The target was gamma-D-glutamyl-L-diamino acid endopeptidase 1 from Bacillaceae, possibly a single domain of it.

Target sequence: MKIYARTGDSLWYYSQIFSLPLQLVFDANNSVTPTKLQTGMIVEIPCYKLDHYQLKEGDTLWGISRSFQMPLDRLILVNQSVNPIKLSVGDCILIPTRLSELHSSNNPITK

Starting binder sequence: SEAIKEFVDDFVEEQVEIVRQRKEELKKLIEEGGDMSAKDADEFYAEIETMRRSNKGELVDFLAQ

Co-folded model of the target and the binder:
């Protein structure tokens, strides 16, 4: 799964926000240091898939993040093309799901 | 080593400053009719700060290898 680096973010922060070992995130992005990213660069986040979710009346990104039990900033990072103050009922957003939660197979999550 | 631990401590404090900037942006969104209560904004700020401060030992160990 790919995201765009925001000013001031790091691979270390993304490892925390996506609940992944830092080594796993670093191995997916081995051309960068874990403490510095260039703004706008593509960052690979391993072991995630994206599902579609259609907005309903009364939905907010905050409420959705609580409903899916994830940090809000994880939801924001996968929806960077979306303006959160201009969301409408019927619009689609992306929901990140960790593959290890859905599969017990050879997905590369280590404990 | 103590040098790596000091670097990580400094880095984490820089990350916390980034969180403060985002809190001010969020406060703006709330004032412009955002869907987030002041309590929800405080929870979001605490969540981000926790994520930036947590597991510092993992970062220390990674940099030491």
């Amino acid at each position: 799964m790919k995201i765009y680096a925001r000013t001031g973010d790091s691979l270390w922060y993304y490892s925390q926000i996506f609940s992944l070992p830092l080594q796993l995130v670093f191995d997916a992005n081995n051309s960068v240091t874990p403490t510095k990213l260039q703004t706008g660069m593509i960052v690979e986040i391993p072991c995630y898939k994206l599902d579609h979710y259609q907005l309903k009346e009364g939905d907010t990104l905050w409420g959705i993040s609580r409903s899916f039990q994830m940090p809000l900033d994880r939801l924001i990072l996968v929806n960077q093309s979306v303006n959160p103050i201009k969301l409408s009922v019927g619009d689609c957003i992306l929901i990140p799901t960790r593959l290890s939660e859905l599969h017990s197979s050879n997905n590369p999550i280590t404990k | 080593s103590e040098a790596i631990k000091e670097f990580v401590d400094d880095f984490v404090e820089e990350q916390v400053e980034i969180v403060r900037q985002r809190k001010e942006e969020l406060k703006k969104l709330i004032e412009e009719g955002g869907d987030m209560s002041a309590k929800d904004a405080d929870e979001f700020y605490a969540e981000i700060e926790t994520m930036r401060r947590s597991n510092k030992g993992e970062l220390v160990d990674f940099l030491a290898q």

All structures and binding outcomes here were predicted by computation, and none was measured.

When Leu59→Val was introduced into the binder, predicted binding weakened sharply. Leu59, in the second helix, had rested against the target's Trp12 and Thr35, and the mutant could not be placed on the target with confidence. Valine is shorter and less suited to a helix, so it may have failed to fill that space. The starting design remained the running best.

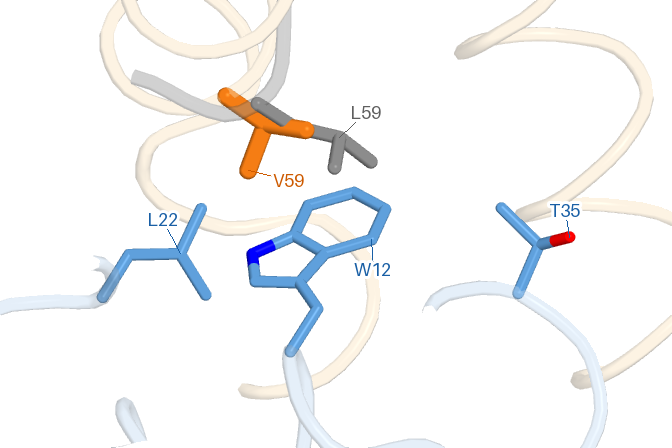
Leu59→Val beside the target's Trp12, Leu22 and Thr35, with the old side chain gray, the new one orange and target residues blue. The close-ups each come from a single predicted structure, whose polar contacts are dashed; the text follows the consensus of the predictions, so the two can differ.

With Lys23→Met and Phe44→Asp together, predicted binding went up. In the first helix, Lys23 had made no lasting contact, whereas methionine reached the target's Leu72. In the second, Phe44 had lain against the target's Leu72 and Asp73, while aspartate met Trp62 and formed a salt bridge with Arg66. Elsewhere, the binder's Gln15 gained a hydrogen bond to the target's Ser10, and the binder's Glu47 lost its hold on Pro71 and Leu72. The added hydrophobic contact and the charge pairing could each have helped. Both replacements entered the running best.

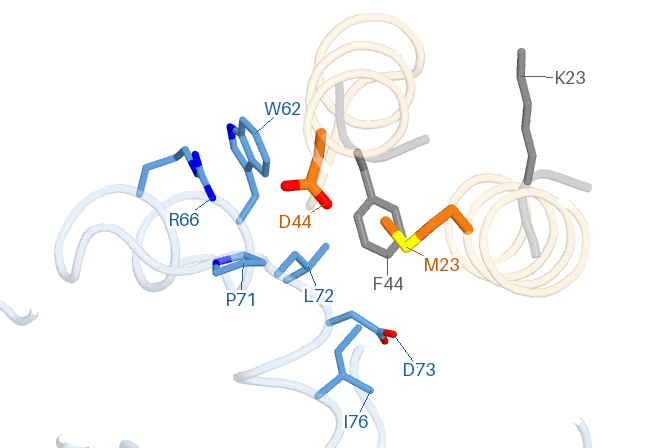
Phe44→Asp and Lys23→Met with the target's Trp62, Arg66, Leu72 and Asp73.

Introduced into the binder, Glu32→Ala gave a predicted affinity that was essentially conserved. Neither side chain at this first-helix position held on to the target, which likely explains the indifference. The running best was unchanged.

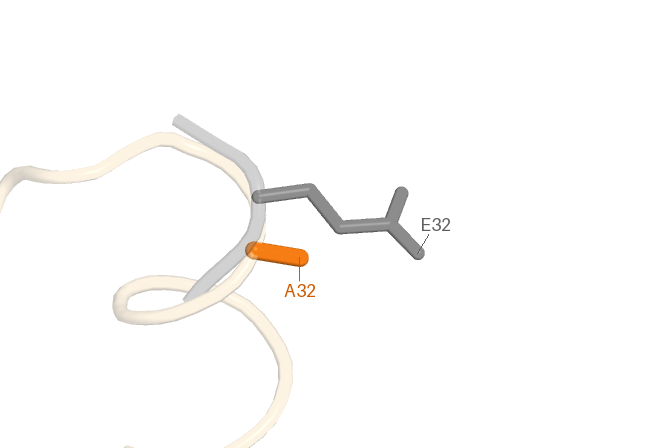
Glu32→Ala, with no target residue near enough to be drawn.

Phe11→Asn, Leu26→Phe, Asp35→Leu and Asn55→Ser in combination greatly impaired modelled binding. In the first helix, Phe11 had covered the target's Ser10, Trp12 and Thr35, and Leu26 had touched Leu72 and Pro84. The binder's Asp35, in the loop between the helices, had met the target's Thr60, and the binder's Asn55 had hydrogen-bonded to Gln16. No reliable complex emerged, and the mutant was dropped. Trading an aromatic ring for a small polar group at position 11 was a plausible cause, but any of the four could have contributed.

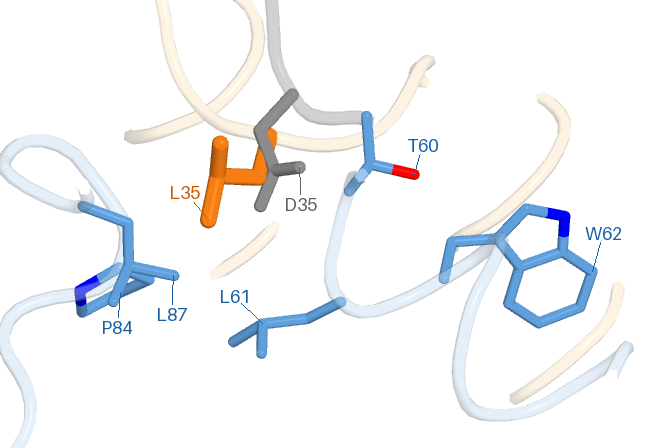
Asp35→Leu near the target's Thr60, Trp62 and Pro84.

When Phe11→Asn and Phe62→Tyr were introduced, computed binding became far weaker. The binder's Phe62, late in the second helix, had nestled among the target's Leu22, Gln23, Phe26 and Pro34, a largely nonpolar site where a hydroxyl might be awkward. The ring at position 11 was also gone, however, and the mutant's position on the target was uncertain, so tyrosine could not be judged separately. Neither replacement was kept.

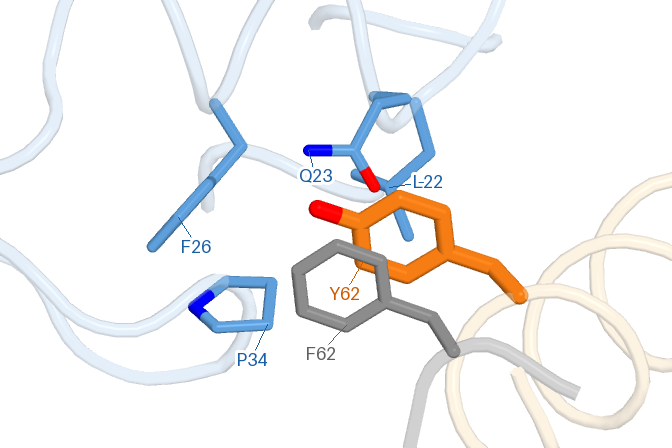
Phe62→Tyr, laid onto the earlier design's pose, with the target's Leu22, Gln23, Phe26 and Pro34.

With Phe11→Trp alone, predicted binding went down. Phenylalanine had fitted against the target's Ser10, Trp12 and Thr35, but the tryptophan mutant found no dependable binding arrangement. Aromatic character was apparently not enough, perhaps because the larger ring system crowded the site. Phe11 stayed.

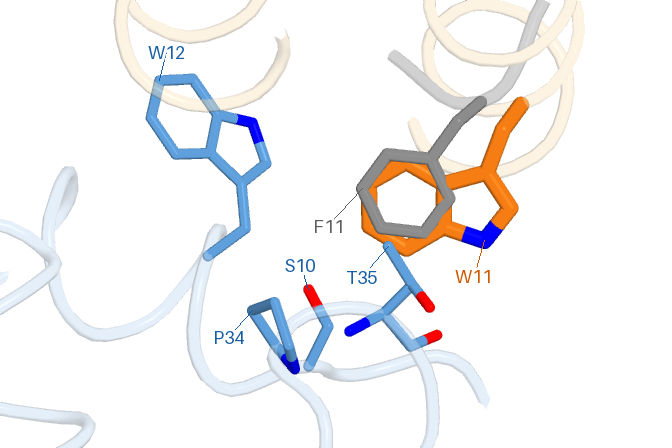
Phe11→Trp beside the target's Ser10, Trp12, Pro34 and Thr35.

In the binder's second helix, Glu58→Tyr gave a computed affinity that was compromised. Glu58 had touched the target's Pro21 and Leu22 and hydrogen-bonded to the Leu22 backbone. Tyrosine lay against Leu22, Gln23 and Phe26 without that bond, and the binder's Phe62 lost contact with Leu22. The ring may have given up a useful polar anchor while intruding on its neighbor's space. It was not carried forward.

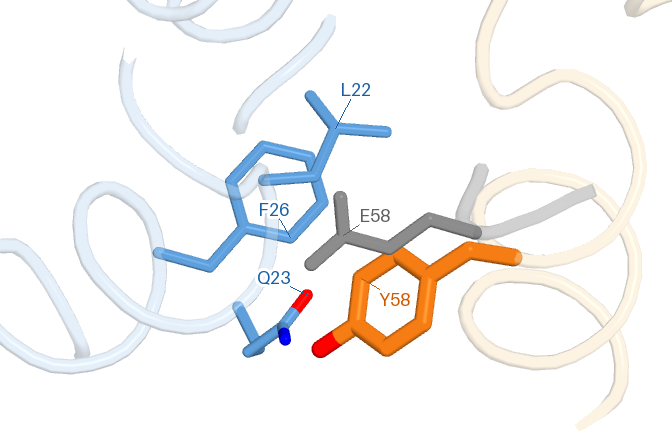
Glu58→Tyr with the target's Leu22, Gln23 and Phe26, the old binder laid onto the new pose.

Ile30→Met was predicted to improve binding. Near the end of the first helix, Ile30 had only grazed the target's Ile85, whereas methionine settled against Trp62. The binder's Glu43 also gained contact with Trp62, and its Met51 with Tyr13, although its Ile18 left Gly8. A longer, flexible side chain probably reached nonpolar surface that branched isoleucine could not. This mutant became the running best.

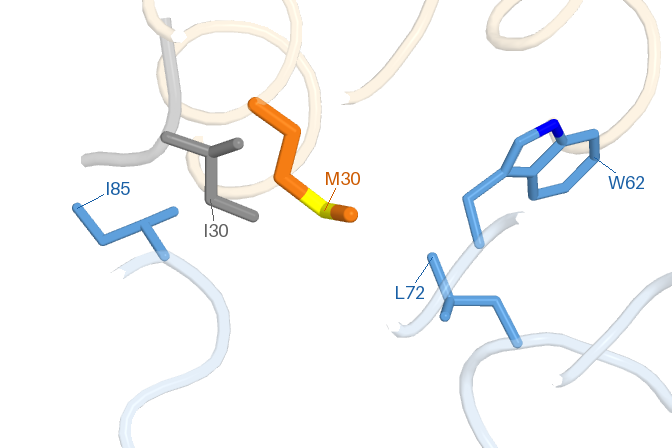
Ile30→Met with the target's Trp62, Leu72 and Ile85.

When Asp35→Leu was introduced by itself, modelled binding stayed about the same. Leucine kept the loop's contact with the target's Thr60 and added Ile85. Meanwhile the binder's Leu29 lost Ile85, and its Glu43 lost a salt bridge to Arg66, so gains and losses may have cancelled. The running best kept Asp35.

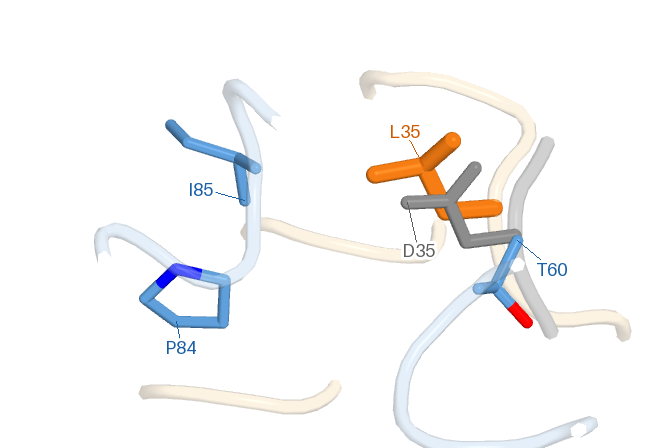
Asp35→Leu with the target's Thr60, Pro84 and Ile85.

With Phe11→Leu, Arg22→Lys, Met30→Glu and Glu58→Leu, predicted binding fell steeply. The binder's Arg22 had formed salt bridges with the target's Asp9 and Asp73, despite the like charge of Arg6 nearby. Lysine kept the charge but has less reach and fewer ways to hydrogen-bond. The other replacements removed the ring by the target's Trp12, put a charge where methionine had met Trp62, and took away the group that bonded to the Leu22 backbone. No trustworthy complex was obtained, so the loss could not be apportioned, and all four were discarded.

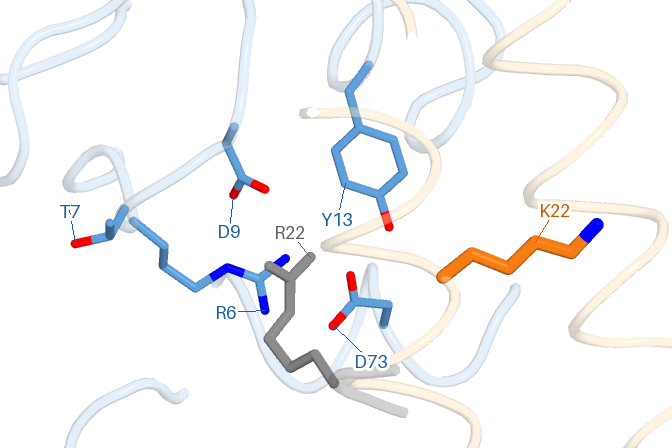
Arg22→Lys, laid onto the earlier design's pose, with the target's Arg6, Asp9, Tyr13 and Asp73.

Introduced together, Phe11→Leu and Asp40→Gly gave a predicted affinity that was severely compromised. Leucine still reached the target's Thr35 but not Ser10 or Trp12. Asp40, early in the binder's second helix, had both lain against the target's Trp62 and hydrogen-bonded to it, while glycine scarcely brushed it. The binder's Met36 lost Trp62 as well. The mutant thus appeared to loosen its grip on both tryptophans, and glycine may also have destabilized the helix. The running best stood.

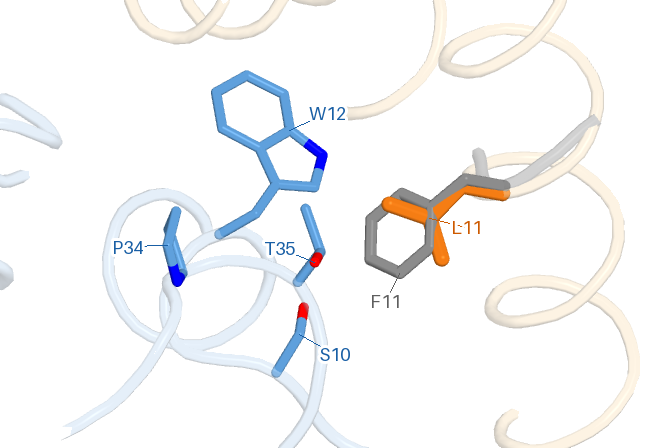
Phe11→Leu with the target's Ser10, Trp12, Pro34 and Thr35.

Phe11→Ile on its own greatly impaired computed binding. Like leucine, isoleucine retained only the target's Thr35, and new hydrogen bonds from the binder's Gln15 to Asp9 and the Ser10 backbone did not compensate. Together with the tryptophan result, this suggested that the site needed a flat ring of about phenylalanine's size. Phe11 was retained.

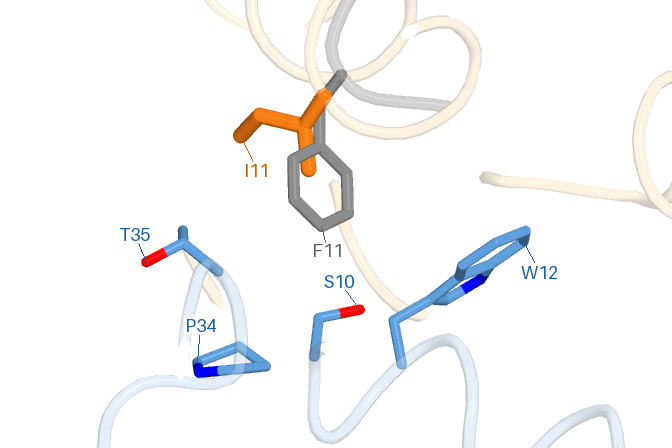
Phe11→Ile with the target's Ser10, Trp12, Pro34 and Thr35.

When Phe7→Tyr was introduced, predicted binding hardly changed. Both rings, early in the first helix, only skimmed the target's Thr35, so the hydroxyl presumably had little to gain or disturb. The replacement was not adopted.

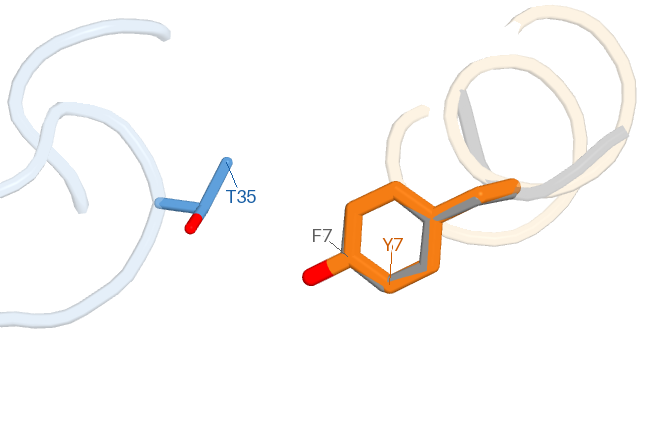
Phe7→Tyr near the target's Thr35.

With Arg52→Leu, modelled binding went up. In the starting design, this second-helix arginine had paired with the target's Asp9 and touched Tyr13, but in the running best it had no stable partner. Leucine tucked against the target's Trp12, Tyr13 and Gln16. Elsewhere the binder's Met36 gained Leu72 as its Met23 lost it. A compact hydrophobic side chain likely suited this aromatic surface better than an unpaired charge. Leu52 joined the running best.

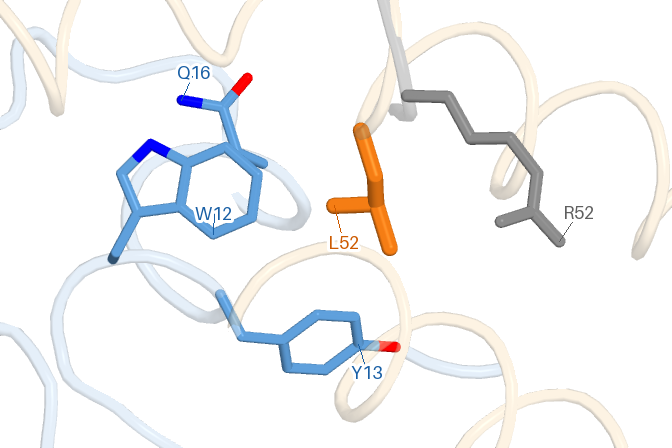
Arg52→Leu with the target's Trp12, Tyr13 and Gln16.

At the start of the second helix, Lys39→Glu gave a computed affinity that was about the same. Neither residue engaged the target, so the charge reversal apparently went unfelt, and a new contact between the binder's Leu26 and the target's Ile76 brought no clear benefit. Lys39 remained.

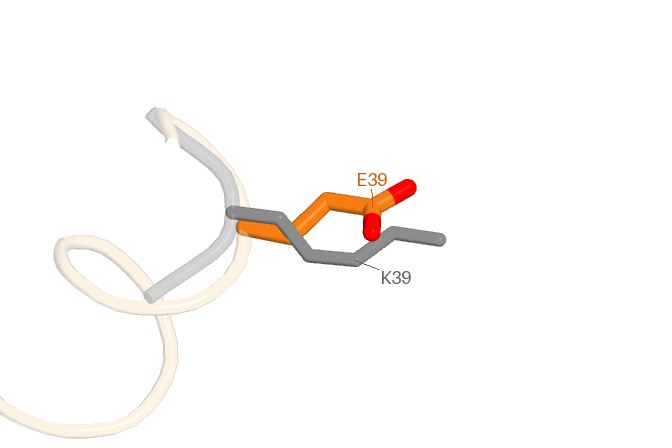
Lys39→Glu, with no target residue within drawing range.

Ala46→Ser made no appreciable difference to predicted binding. This second-helix position had no consistent target contact with either small side chain. The binder's Leu26 again picked up the target's Ile76 without evident effect, and the running best was left as it was.

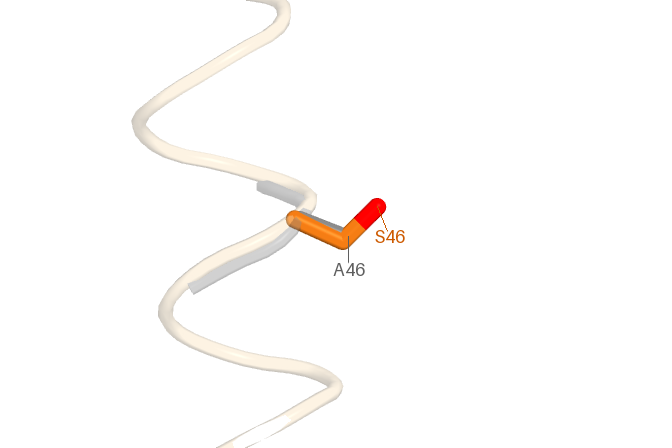
Ala46→Ser, with no target residue close enough to appear.

When Val19→Ala, Glu31→Gly, Gly33→Glu and Asp35→Leu were introduced, predicted binding improved. Alanine gave up valine's contact with the target's Tyr13, and position 31 stayed out of the interface. At the end of the first helix, Glu33 reached the target's Ile85 where glycine had made no lasting contact, and Leu35 touched both Thr60 and Ile85. The binder's Leu26, Leu29 and Met30 also gained the target's Ile76, Ile85 and Pro84, respectively. Closer enclosure of this nonpolar patch may explain the improvement, though Asp35→Leu had been neutral alone and no single replacement could be credited. All four were kept.

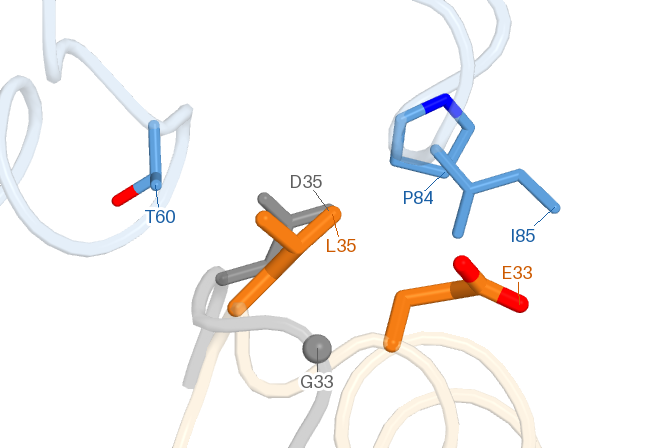
Asp35→Leu and Gly33→Glu with the target's Thr60, Pro84 and Ile85.

That mutant was the best overall, with a confidently modelled interface and far better predicted binding than the start. It carried Val19→Ala, Lys23→Met, Ile30→Met, Glu31→Gly, Gly33→Glu, Asp35→Leu, Phe44→Asp and Arg52→Leu.

Final binder sequence: SEAIKEFVDDFVEEQVEIARQRMEELKKLMGEEGLMSAKDADEDYAEIETMLRSNKGELVDFLAQ

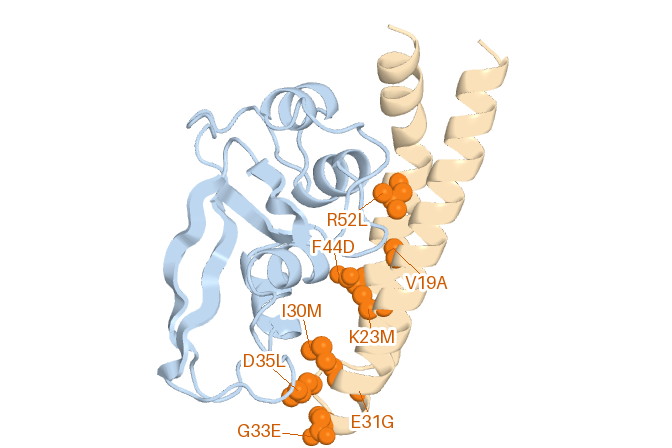
The whole final complex, with the target pale blue, the binder pale orange and side chains that differ from the start as orange spheres.

For this target, the predictions favored close-fitting hydrophobic cover around Trp12, supplied by the binder's Phe11, Leu52 and Leu59. They also favored methionine at binder position 30 and, as part of a combined change, more side-chain contact with the target's Ile85 from positions 33 and 35. Glutamate at binder position 58 was preferred to tyrosine, plausibly for its bond to the target's Leu22 backbone.

Other contacts in the best model were never tested singly. These included the binder's Phe62 by the target's Leu22 and Phe26, Arg22 paired with the target's Asp9 and Asp73, Asn55 bonded to the target's Gln16, and Asp40 and Asp44 against the target's Trp62. The replacements tried at binder positions 7, 32, 39 and 46 mattered little. The predictions argued against a larger ring or an aliphatic side chain at position 11, shortening Leu59 to valine, and leaving an unpaired arginine at position 52.